Nanobody substitutions against a YcfA-like protein

Target, YcfA-like protein: MSRLPTLSGRELVSILQRLGYAVVRQRGSHMRLRHPTDPSRKPTTVPDHRELKPGTLHAILRDAALTVEQLREML

Starting nanobody, numbered sequentially rather than by an antibody scheme: DVQLQESGGGLVQAGGSLRLSCAASGSGVKIYIMGWWRQAPGKEREFVARIWGGSDTYLADSVKGRFTISIDSAENTLALQMNRLKPEDTAVYYCFAVSRPLYWGQGTQVTVSS

Here is the predicted structure of the unmutated complex.
């Protein structure tokens, strides 16, 4: 069983928006997100890719203070 | 829908303690995160604390070491234990729940006198 889910950049943005993130700009294939009120959730950049690379996904989860388990709860 | 009901606010002298509670009710909606914001007159809303599940907690720097957040899953009740209160803690405290974007309570006033 895979521990890290496979998802697109836009799917991850949707999950982050449900946590209160806002997309503050997009430059090319990169969407920049910030959380306006929760300081534990750092700014992060999500590539607009059909499938996020595992390293990129882990970095974004770290920025957002999300565990893989928490991400799976929101799928 | 989620309904949030806050209690436990009031007037307390500096150095004192209060315990806020927030009862969550509603049908069929998964709640991921519960927490507290506060707003003093004329100021922007300030994040206080949140908890995911029963153990993943985060507290704002201004309240670390003084406040504790917890949830009683058996009673479905969020609590904020506030110790060593300061006049700067005076605010309306709002319970929130993340399920779809966000749900708010109506707020409970906490006033800390010097």
């Amino acid at each position: 069983m895979s521990r890290l889910p496979t998802l697109s950049g836009r799917e991850l943005v949707s999950i982050l928006q449900r946590l209160g993130y806002a997309v503050v700009r997009q430059r090319g294939s990169h969407m920049r997100l910030r959380h306006p009120t929760d300081p534990s959730r750092k700014p992060t950049t999500v590539p607009d890719h059909r499938e996020l690379k595992p390293g990129t996904l882990h970095a974004i989860l770290r920025d957002a203070a999300l565990t893989v388990e928490q991400l799976r709860e929101m799928l | 829908d989620v309904q949030l009901q806050e209690s436990g606010g009031g007037l307390v002298q500096a150095g004192g303690s209060l315990r806020l509670s927030c009862a969550a009710s509603g049908s069929g909606v998964k709640i991921y995160i519960m927490g507290w914001w506060r707003q003093a007159p004329g100021k922007e809303r300030e994040f206080v604390a949140r908890i995911w599940g029963g153990s993943d907690t985060y507290l704002a720097d201004s309240v670390k070491g003084r406040f504790t957040i917890s949830i009683d899953s058996a009673e479905n009740t969020l609590a904020l234990q506030m110790n060593r209160l300061k006049p700067e803690d005076t605010a309306v405290y709002y319970c929130f729940a993340v399920s779809r974007p966000l749900y708010w309570g109506q707020g409970t006033q906490v006033t800390v006198s010097s």

All structures and outcomes here came from a model's predictions of the interface, and none was measured at the bench.

1. The first round changed the nanobody's tryptophan 52 to phenylalanine, in CDR2. Predicted binding was reduced. Trp52 had rested against the target's Leu19, Leu66, Gln70 and Met74 and hydrogen bonded to its Glu73, whereas the variant could not be placed reliably. Phenylalanine is smaller and lacks the indole NH, so it probably gave up support that the starting interface needed. The starting sequence remained the working design.

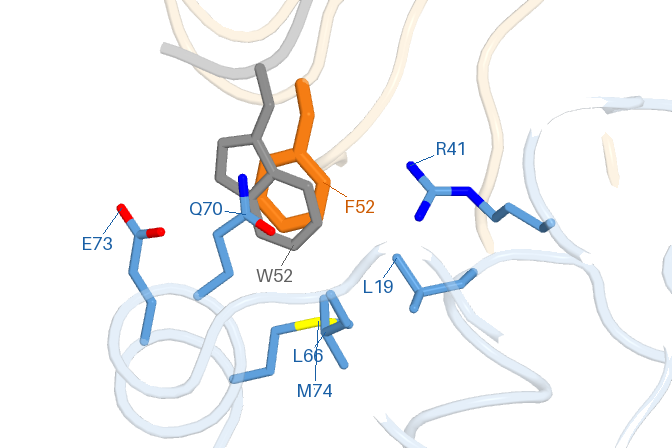
Tryptophan 52 (gray) to phenylalanine (orange), with target residues Leu19, Leu66, Gln70, Glu73 and Met74 in blue. The close-ups each come from a single predicted structure, whose polar contacts are dashed; the text follows the consensus of the predictions, so the two can differ.

2. Changing tyrosine 58 to arginine, also in CDR2, gave a large predicted loss. The tyrosine had lain against Pro39 and Ser40 in a target loop, and with arginine the model found no convincing arrangement of the complex. Aromatic rings sit well on proline, and this design may have depended on that contact. Tyr58 stayed.

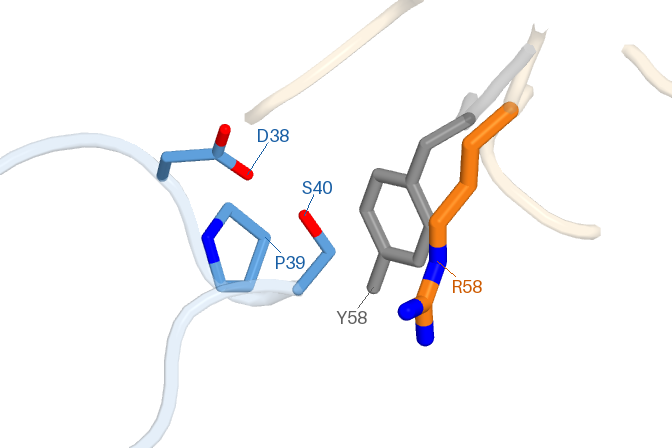
Tyrosine 58 to arginine, beside the target's Asp38, Pro39 and Ser40.

3. This round paired tyrosine 58 to leucine with arginine 100 to glutamine, in CDR3. Predicted affinity fell sharply. Tyr58 had met the target's Pro39 and Ser40, while Arg100 had only grazed its Arg18. The variant's placement was uncertain. Removing the ring again seemed a plausible cause, but the two substitutions were not separated, and neither was kept.

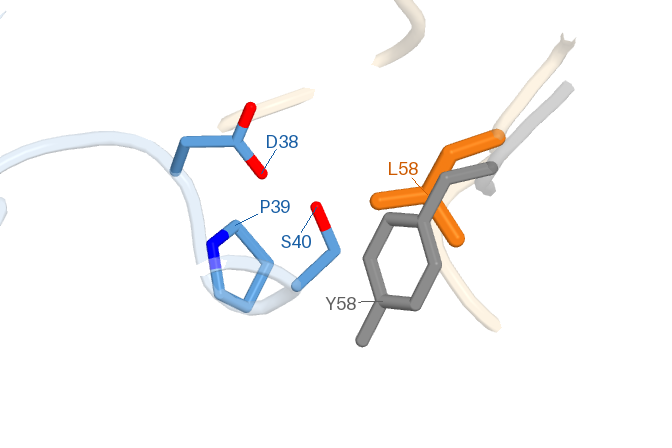
Tyrosine 58 to leucine, with target residues Asp38, Pro39 and Ser40.

4. Tyrosine 32 to phenylalanine, in CDR1, and arginine 50 to histidine, in CDR2, were together predicted to destabilize the complex greatly. Tyr32 had hydrogen bonded to the target's Arg18 and leaned on its Glu73 and Met74. Arg50 had formed a salt bridge with target Asp38 and a hydrogen bond with Ser40. No dependable structure emerged. Phenylalanine lacks the hydroxyl, and histidine is shorter than arginine and mostly neutral, so either could have contributed. Both were dropped.

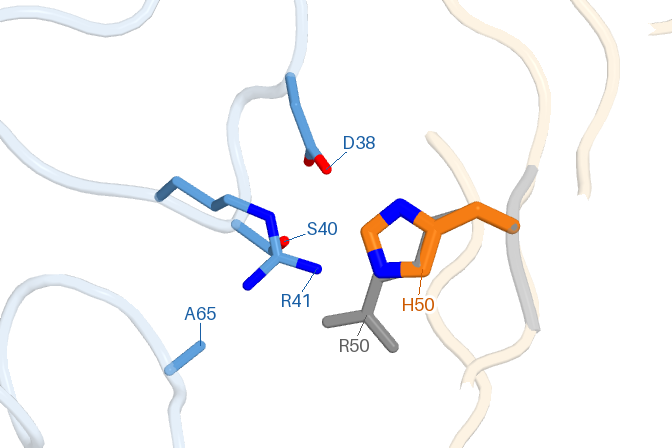
Arginine 50 to histidine, laid onto the earlier design's pose near target Asp38, Ser40 and Arg41.

5. Tryptophan 52 to leucine was combined with arginine 100 to asparagine. The result was a large predicted loss, and the pair was set aside. The model could not settle on a binding mode. Leucine would be expected to cover less of the target's Leu19, Leu66 and Met74 than tryptophan and cannot hydrogen bond to its Glu73, though an effect from the marginal Arg100 could not be excluded.

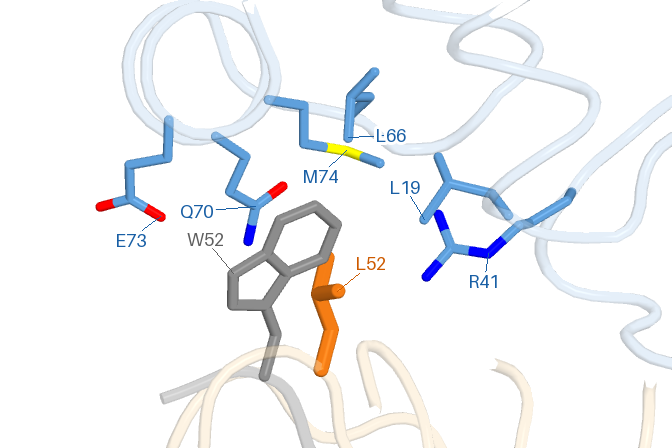
Tryptophan 52 to leucine, among target residues Leu19, Leu66, Gln70, Glu73 and Met74.

6. With arginine 50 to glutamine as the only substitution, predicted binding was greatly reduced. Arginine had engaged the target's Asp38 and Ser40, and the variant had no trustworthy placement. Glutamine can hydrogen bond but cannot form a salt bridge, which suggested that a long, positive side chain was valuable here despite the nearby target Arg41. Arg50 was retained.

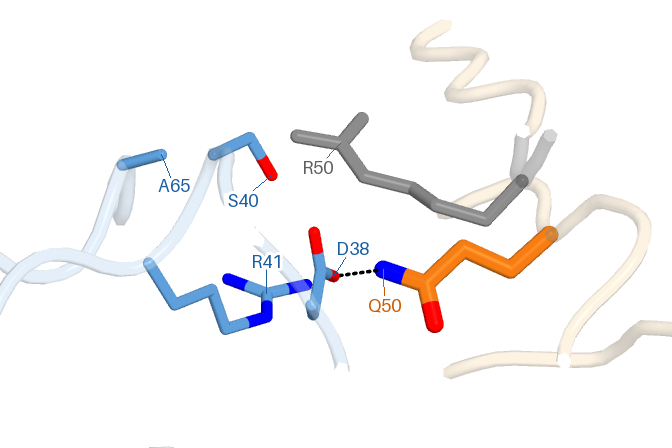
Arginine 50 to glutamine, with the target's Asp38, Ser40, Arg41 and Ala65.

7. This round changed isoleucine 33 to glutamate, in CDR1, and tryptophan 52 to phenylalanine. Predicted affinity rose. Ile33 had scarcely reached the target's Leu19 and Arg41, but Glu33 formed a salt bridge with Arg41. Phe52 kept only the packing against target Gln70 and Met74. Elsewhere, the nanobody's Arg50 settled against target Arg41 and its Ser99 backbone hydrogen bonded to target Arg18, while its Trp37 left target Thr37 and its Tyr58 left target Pro39. Because Phe52 alone had been a loss, the gain pointed to Glu33, probably through the new charge pair. Both substitutions entered the working design.

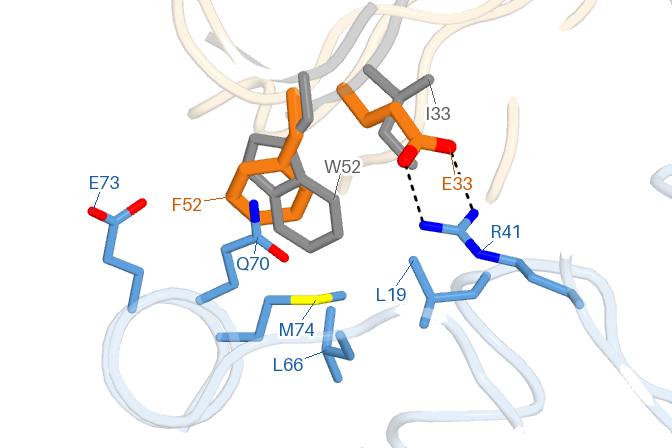
Isoleucine 33 to glutamate and tryptophan 52 to phenylalanine, with target Leu19, Arg41, Gln70, Glu73 and Met74.

8. Tyrosine 58 to arginine was tried on the new working design. Predicted binding was improved, and Arg58 was carried forward. Old and new side chains both lay against the target's Ser40, so the contacts did not explain the gain. The same substitution had been a large loss in round 2. Perhaps the ring became dispensable once it had left target Pro39 and Glu33 supplied another anchor.

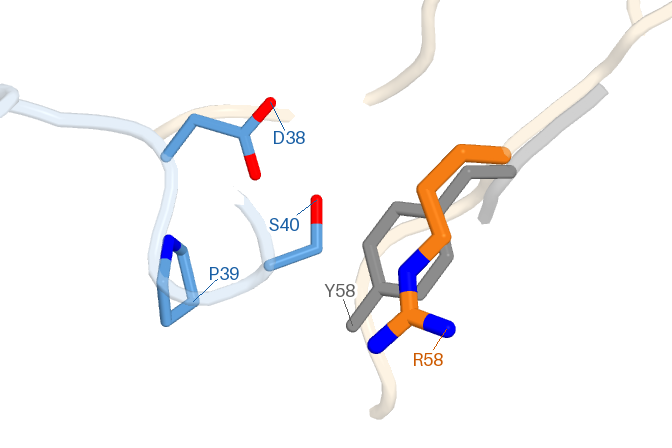
Tyrosine 58 to arginine, next to Asp38, Pro39 and Ser40 of the target.

9. Changing serine 99 to phenylalanine, in CDR3, was predicted to destabilize the complex strongly. The backbone hydrogen bond to the target's Arg18 survived, and the nanobody's Arg100 was no longer close to that like charge. Neither observation accounted for the loss. A bulky ring may have disturbed the shape of CDR3 while adding no contact of its own. Ser99 stayed.

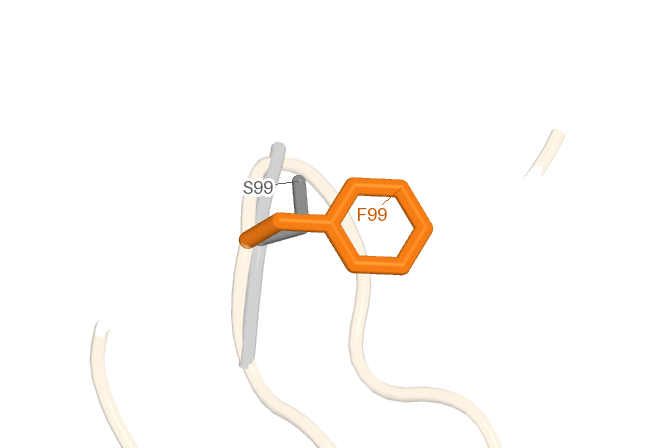
Serine 99 to phenylalanine, with no target residue near enough to be drawn.

10. Phenylalanine 52 to tyrosine came together with serine 99 to phenylalanine. Predicted affinity fell steeply. Tyr52 still touched the target's Gln70 and added hydrogen bonds to its backbone and to Glu73, but no longer packed against Met74. Phe99 kept the backbone bond to target Arg18, and the framework's Arg45 lost contact with target Thr37. Since Phe99 alone had caused a large loss, the tyrosine could not be judged. Neither was kept.

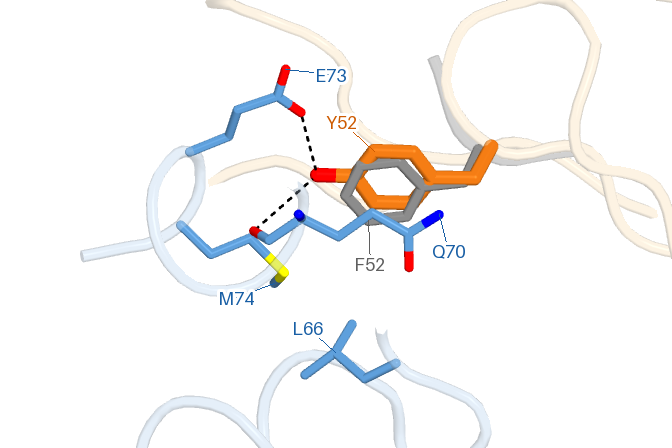
Phenylalanine 52 to tyrosine, with target residues Leu66, Gln70, Glu73 and Met74.

11. The substitution of leucine 102 to histidine, in CDR3, brought a large predicted loss. Leu102 had only brushed the target's Arg18 and Gly20. His102 hydrogen bonded to the Arg18 backbone, but the bond from the nanobody's Ser99 backbone to that residue disappeared. The new interaction may have displaced a more useful one, and the working design kept Leu102.

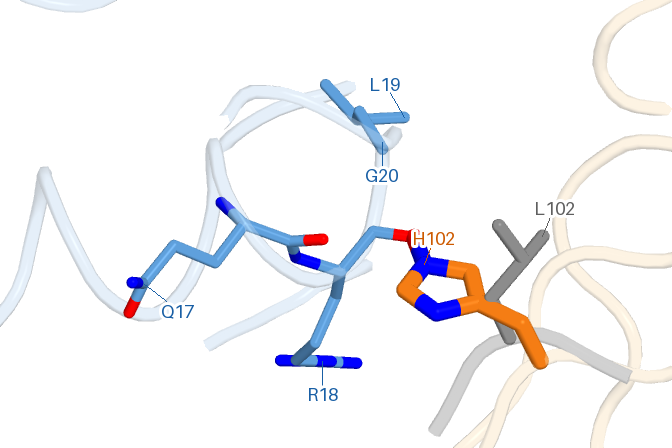
Leucine 102 to histidine, beside the target's Gln17, Arg18, Leu19 and Gly20.

12. Changing tyrosine 32 to asparagine was predicted to stabilize the complex. In the working design, Tyr32 had simply rested on the target's Glu73 and Met74. Asn32 kept the Met74 contact and hydrogen bonded to target Arg18 and the Glu73 backbone, while the nanobody's Arg100 gained a bond to the backbone of target Leu75. A compact amide that both donates and accepts hydrogen bonds apparently suited this spot better than a ring. Asn32 was carried forward.

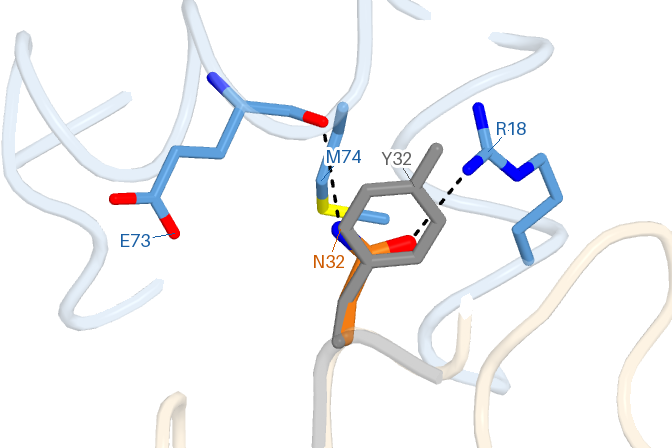
Tyrosine 32 to asparagine, with target residues Arg18, Glu73 and Met74.

13. This round changed glutamate 33 to aspartate. Predicted binding was greatly reduced. Glu33 had been paired with the target's Arg41, and the variant could not be positioned with confidence. Aspartate carries the same charge on a side chain one carbon shorter, so reach probably mattered as well as charge. Glu33 was retained.

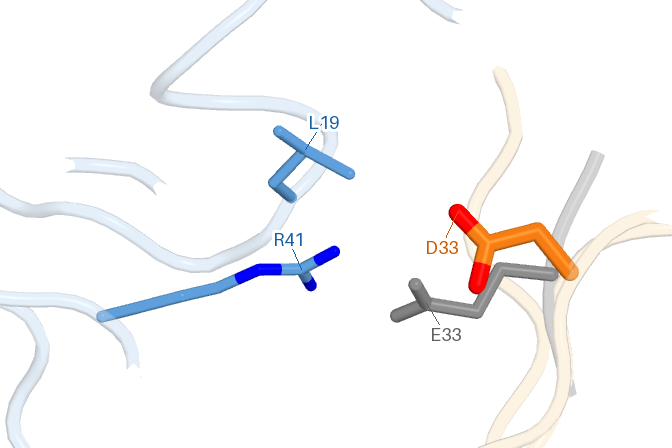
Glutamate 33 to aspartate, laid onto the earlier design's pose near target Leu19 and Arg41.

14. Serine 99 to isoleucine produced a large predicted loss and was not kept. The backbone bond to the target's Arg18 persisted, while the nanobody's Arg100 lost its hydrogen bonds to the backbone of target Met74 and Leu75. As with phenylalanine, a larger hydrophobic side chain may have reshaped the loop, although the missing bonds were not necessarily the cause of the loss.

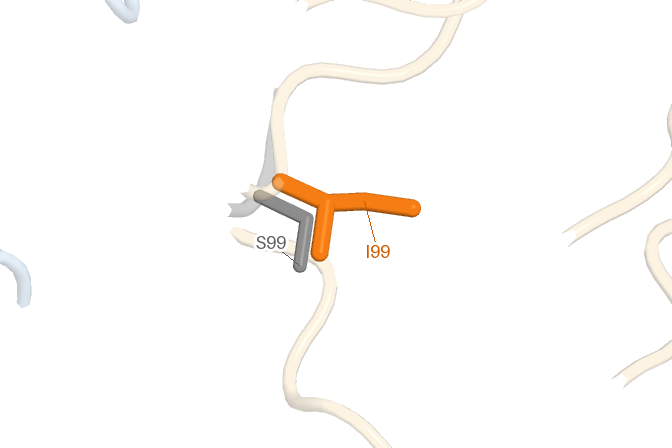
Serine 99 to isoleucine, with no target residue within drawing distance.

15. Valine 98 to arginine and leucine 102 to asparagine were made together in CDR3. Predicted affinity fell sharply. Val98 had nestled against the target's Arg18 and Leu19, whereas Leu102 had hardly met the target. The variant gave no reliable complex. A long, positive side chain beside Arg18 could have caused crowding and repulsion, but its effect was not isolated. Both were dropped.

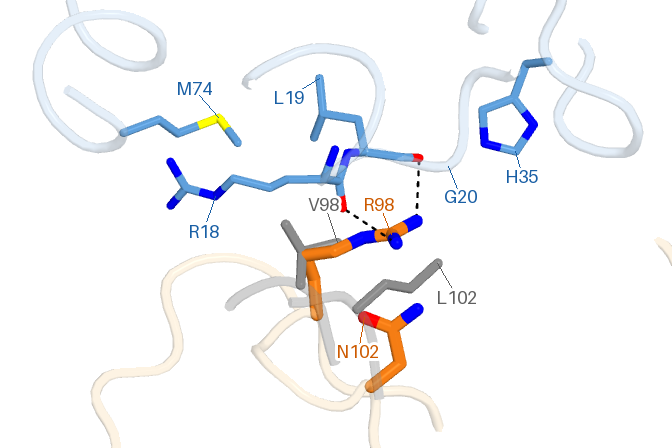
Valine 98 to arginine and leucine 102 to asparagine, with target Arg18, Leu19, Gly20, His35 and Met74.

16. Changing arginine 100 to lysine left predicted binding essentially unchanged. Lysine still lay against the target's Arg18, like charge included, but lacked arginine's hydrogen bonds to the backbone of target Met74 and Leu75. Those bonds therefore seemed to contribute little, making them a weak explanation for round 14. The working design kept Arg100.

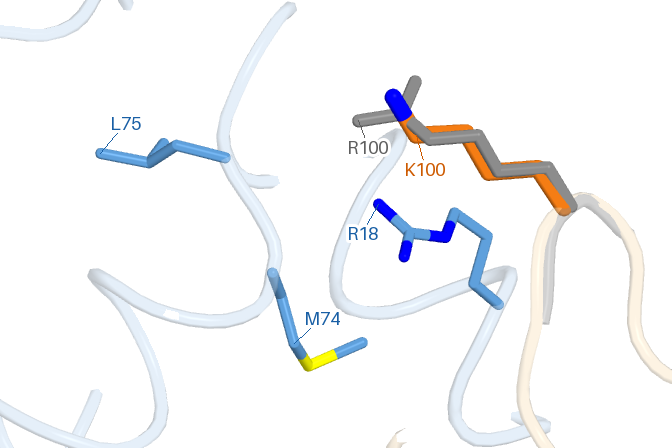
Arginine 100 to lysine, near the target's Arg18, Met74 and Leu75.

17. Arginine 50 to glutamate was paired with valine 98 to glutamate. Together they were predicted to destabilize the complex severely, and neither was kept. The model offered no credible placement. Glu50 would face the target's Asp38 with a like charge in place of a salt bridge, and Glu98 would put a charge where valine had packed against target Arg18 and Leu19. Either could have been responsible.

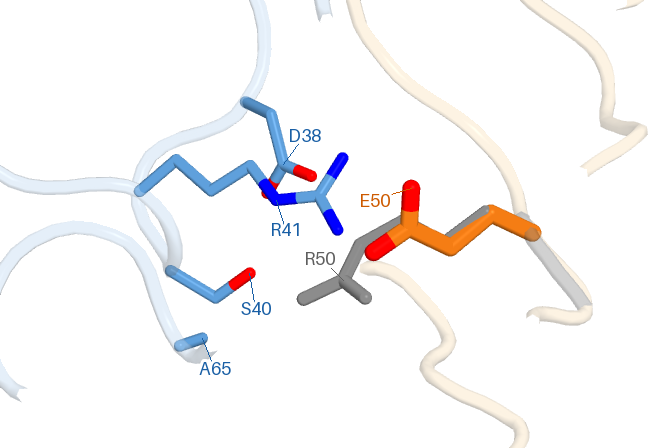
Arginine 50 to glutamate, laid onto the earlier design's pose near target Asp38, Ser40 and Arg41.

The best design overall was the one reached in round 12: DVQLQESGGGLVQAGGSLRLSCAASGSGVKINEMGWWRQAPGKEREFVARIFGGSDTRLADSVKGRFTISIDSAENTLALQMNRLKPEDTAVYYCFAVSRPLYWGQGTQVTVSS

It carried tyrosine 32 to asparagine, isoleucine 33 to glutamate, tryptophan 52 to phenylalanine and tyrosine 58 to arginine. Its interface was modelled confidently, and its predicted binding was greatly improved over the start.

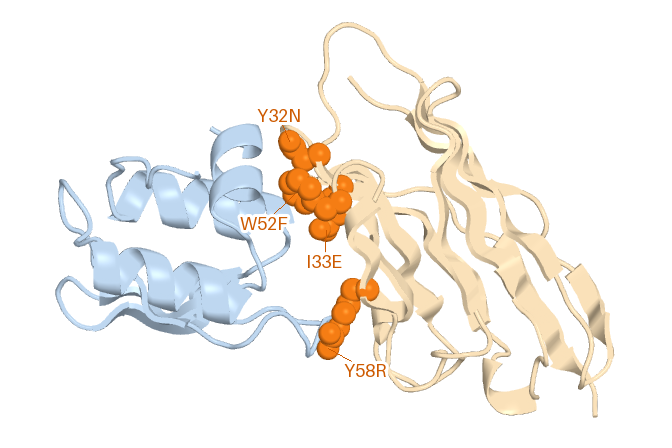
The final complex, with the target pale blue, the nanobody pale orange and side chains that differ from the start as orange spheres.

For this target, the predictions favored complementary charges along its loop from Thr37 to Arg41: a binder arginine at 50 for target Asp38, and a glutamate at 33 long enough to reach target Arg41. The binder's Arg45, Phe47 and Arg58 packed along the same loop, though arginine at 58 was favored only after Glu33 and Phe52 were present.

On the target's helices, the favored binder offered a small amide at 32 for Arg18 and the Glu73 backbone, and an aromatic ring at 52 for Gln70 and Met74, with further hydrogen bonds from its own Lys30 and Asp56. In CDR3 it kept a compact, hydrophobic Val98 against target Arg18 and Leu19, and a small Ser99. Position 100 accepted arginine or lysine.

The predictions argued against removing the positive charge at binder position 50, shortening the acid at 33, placing bulky hydrophobic residues at 99 or putting histidine at 102. Charged residues at 98 were also suspect, although they were tried only alongside other substitutions.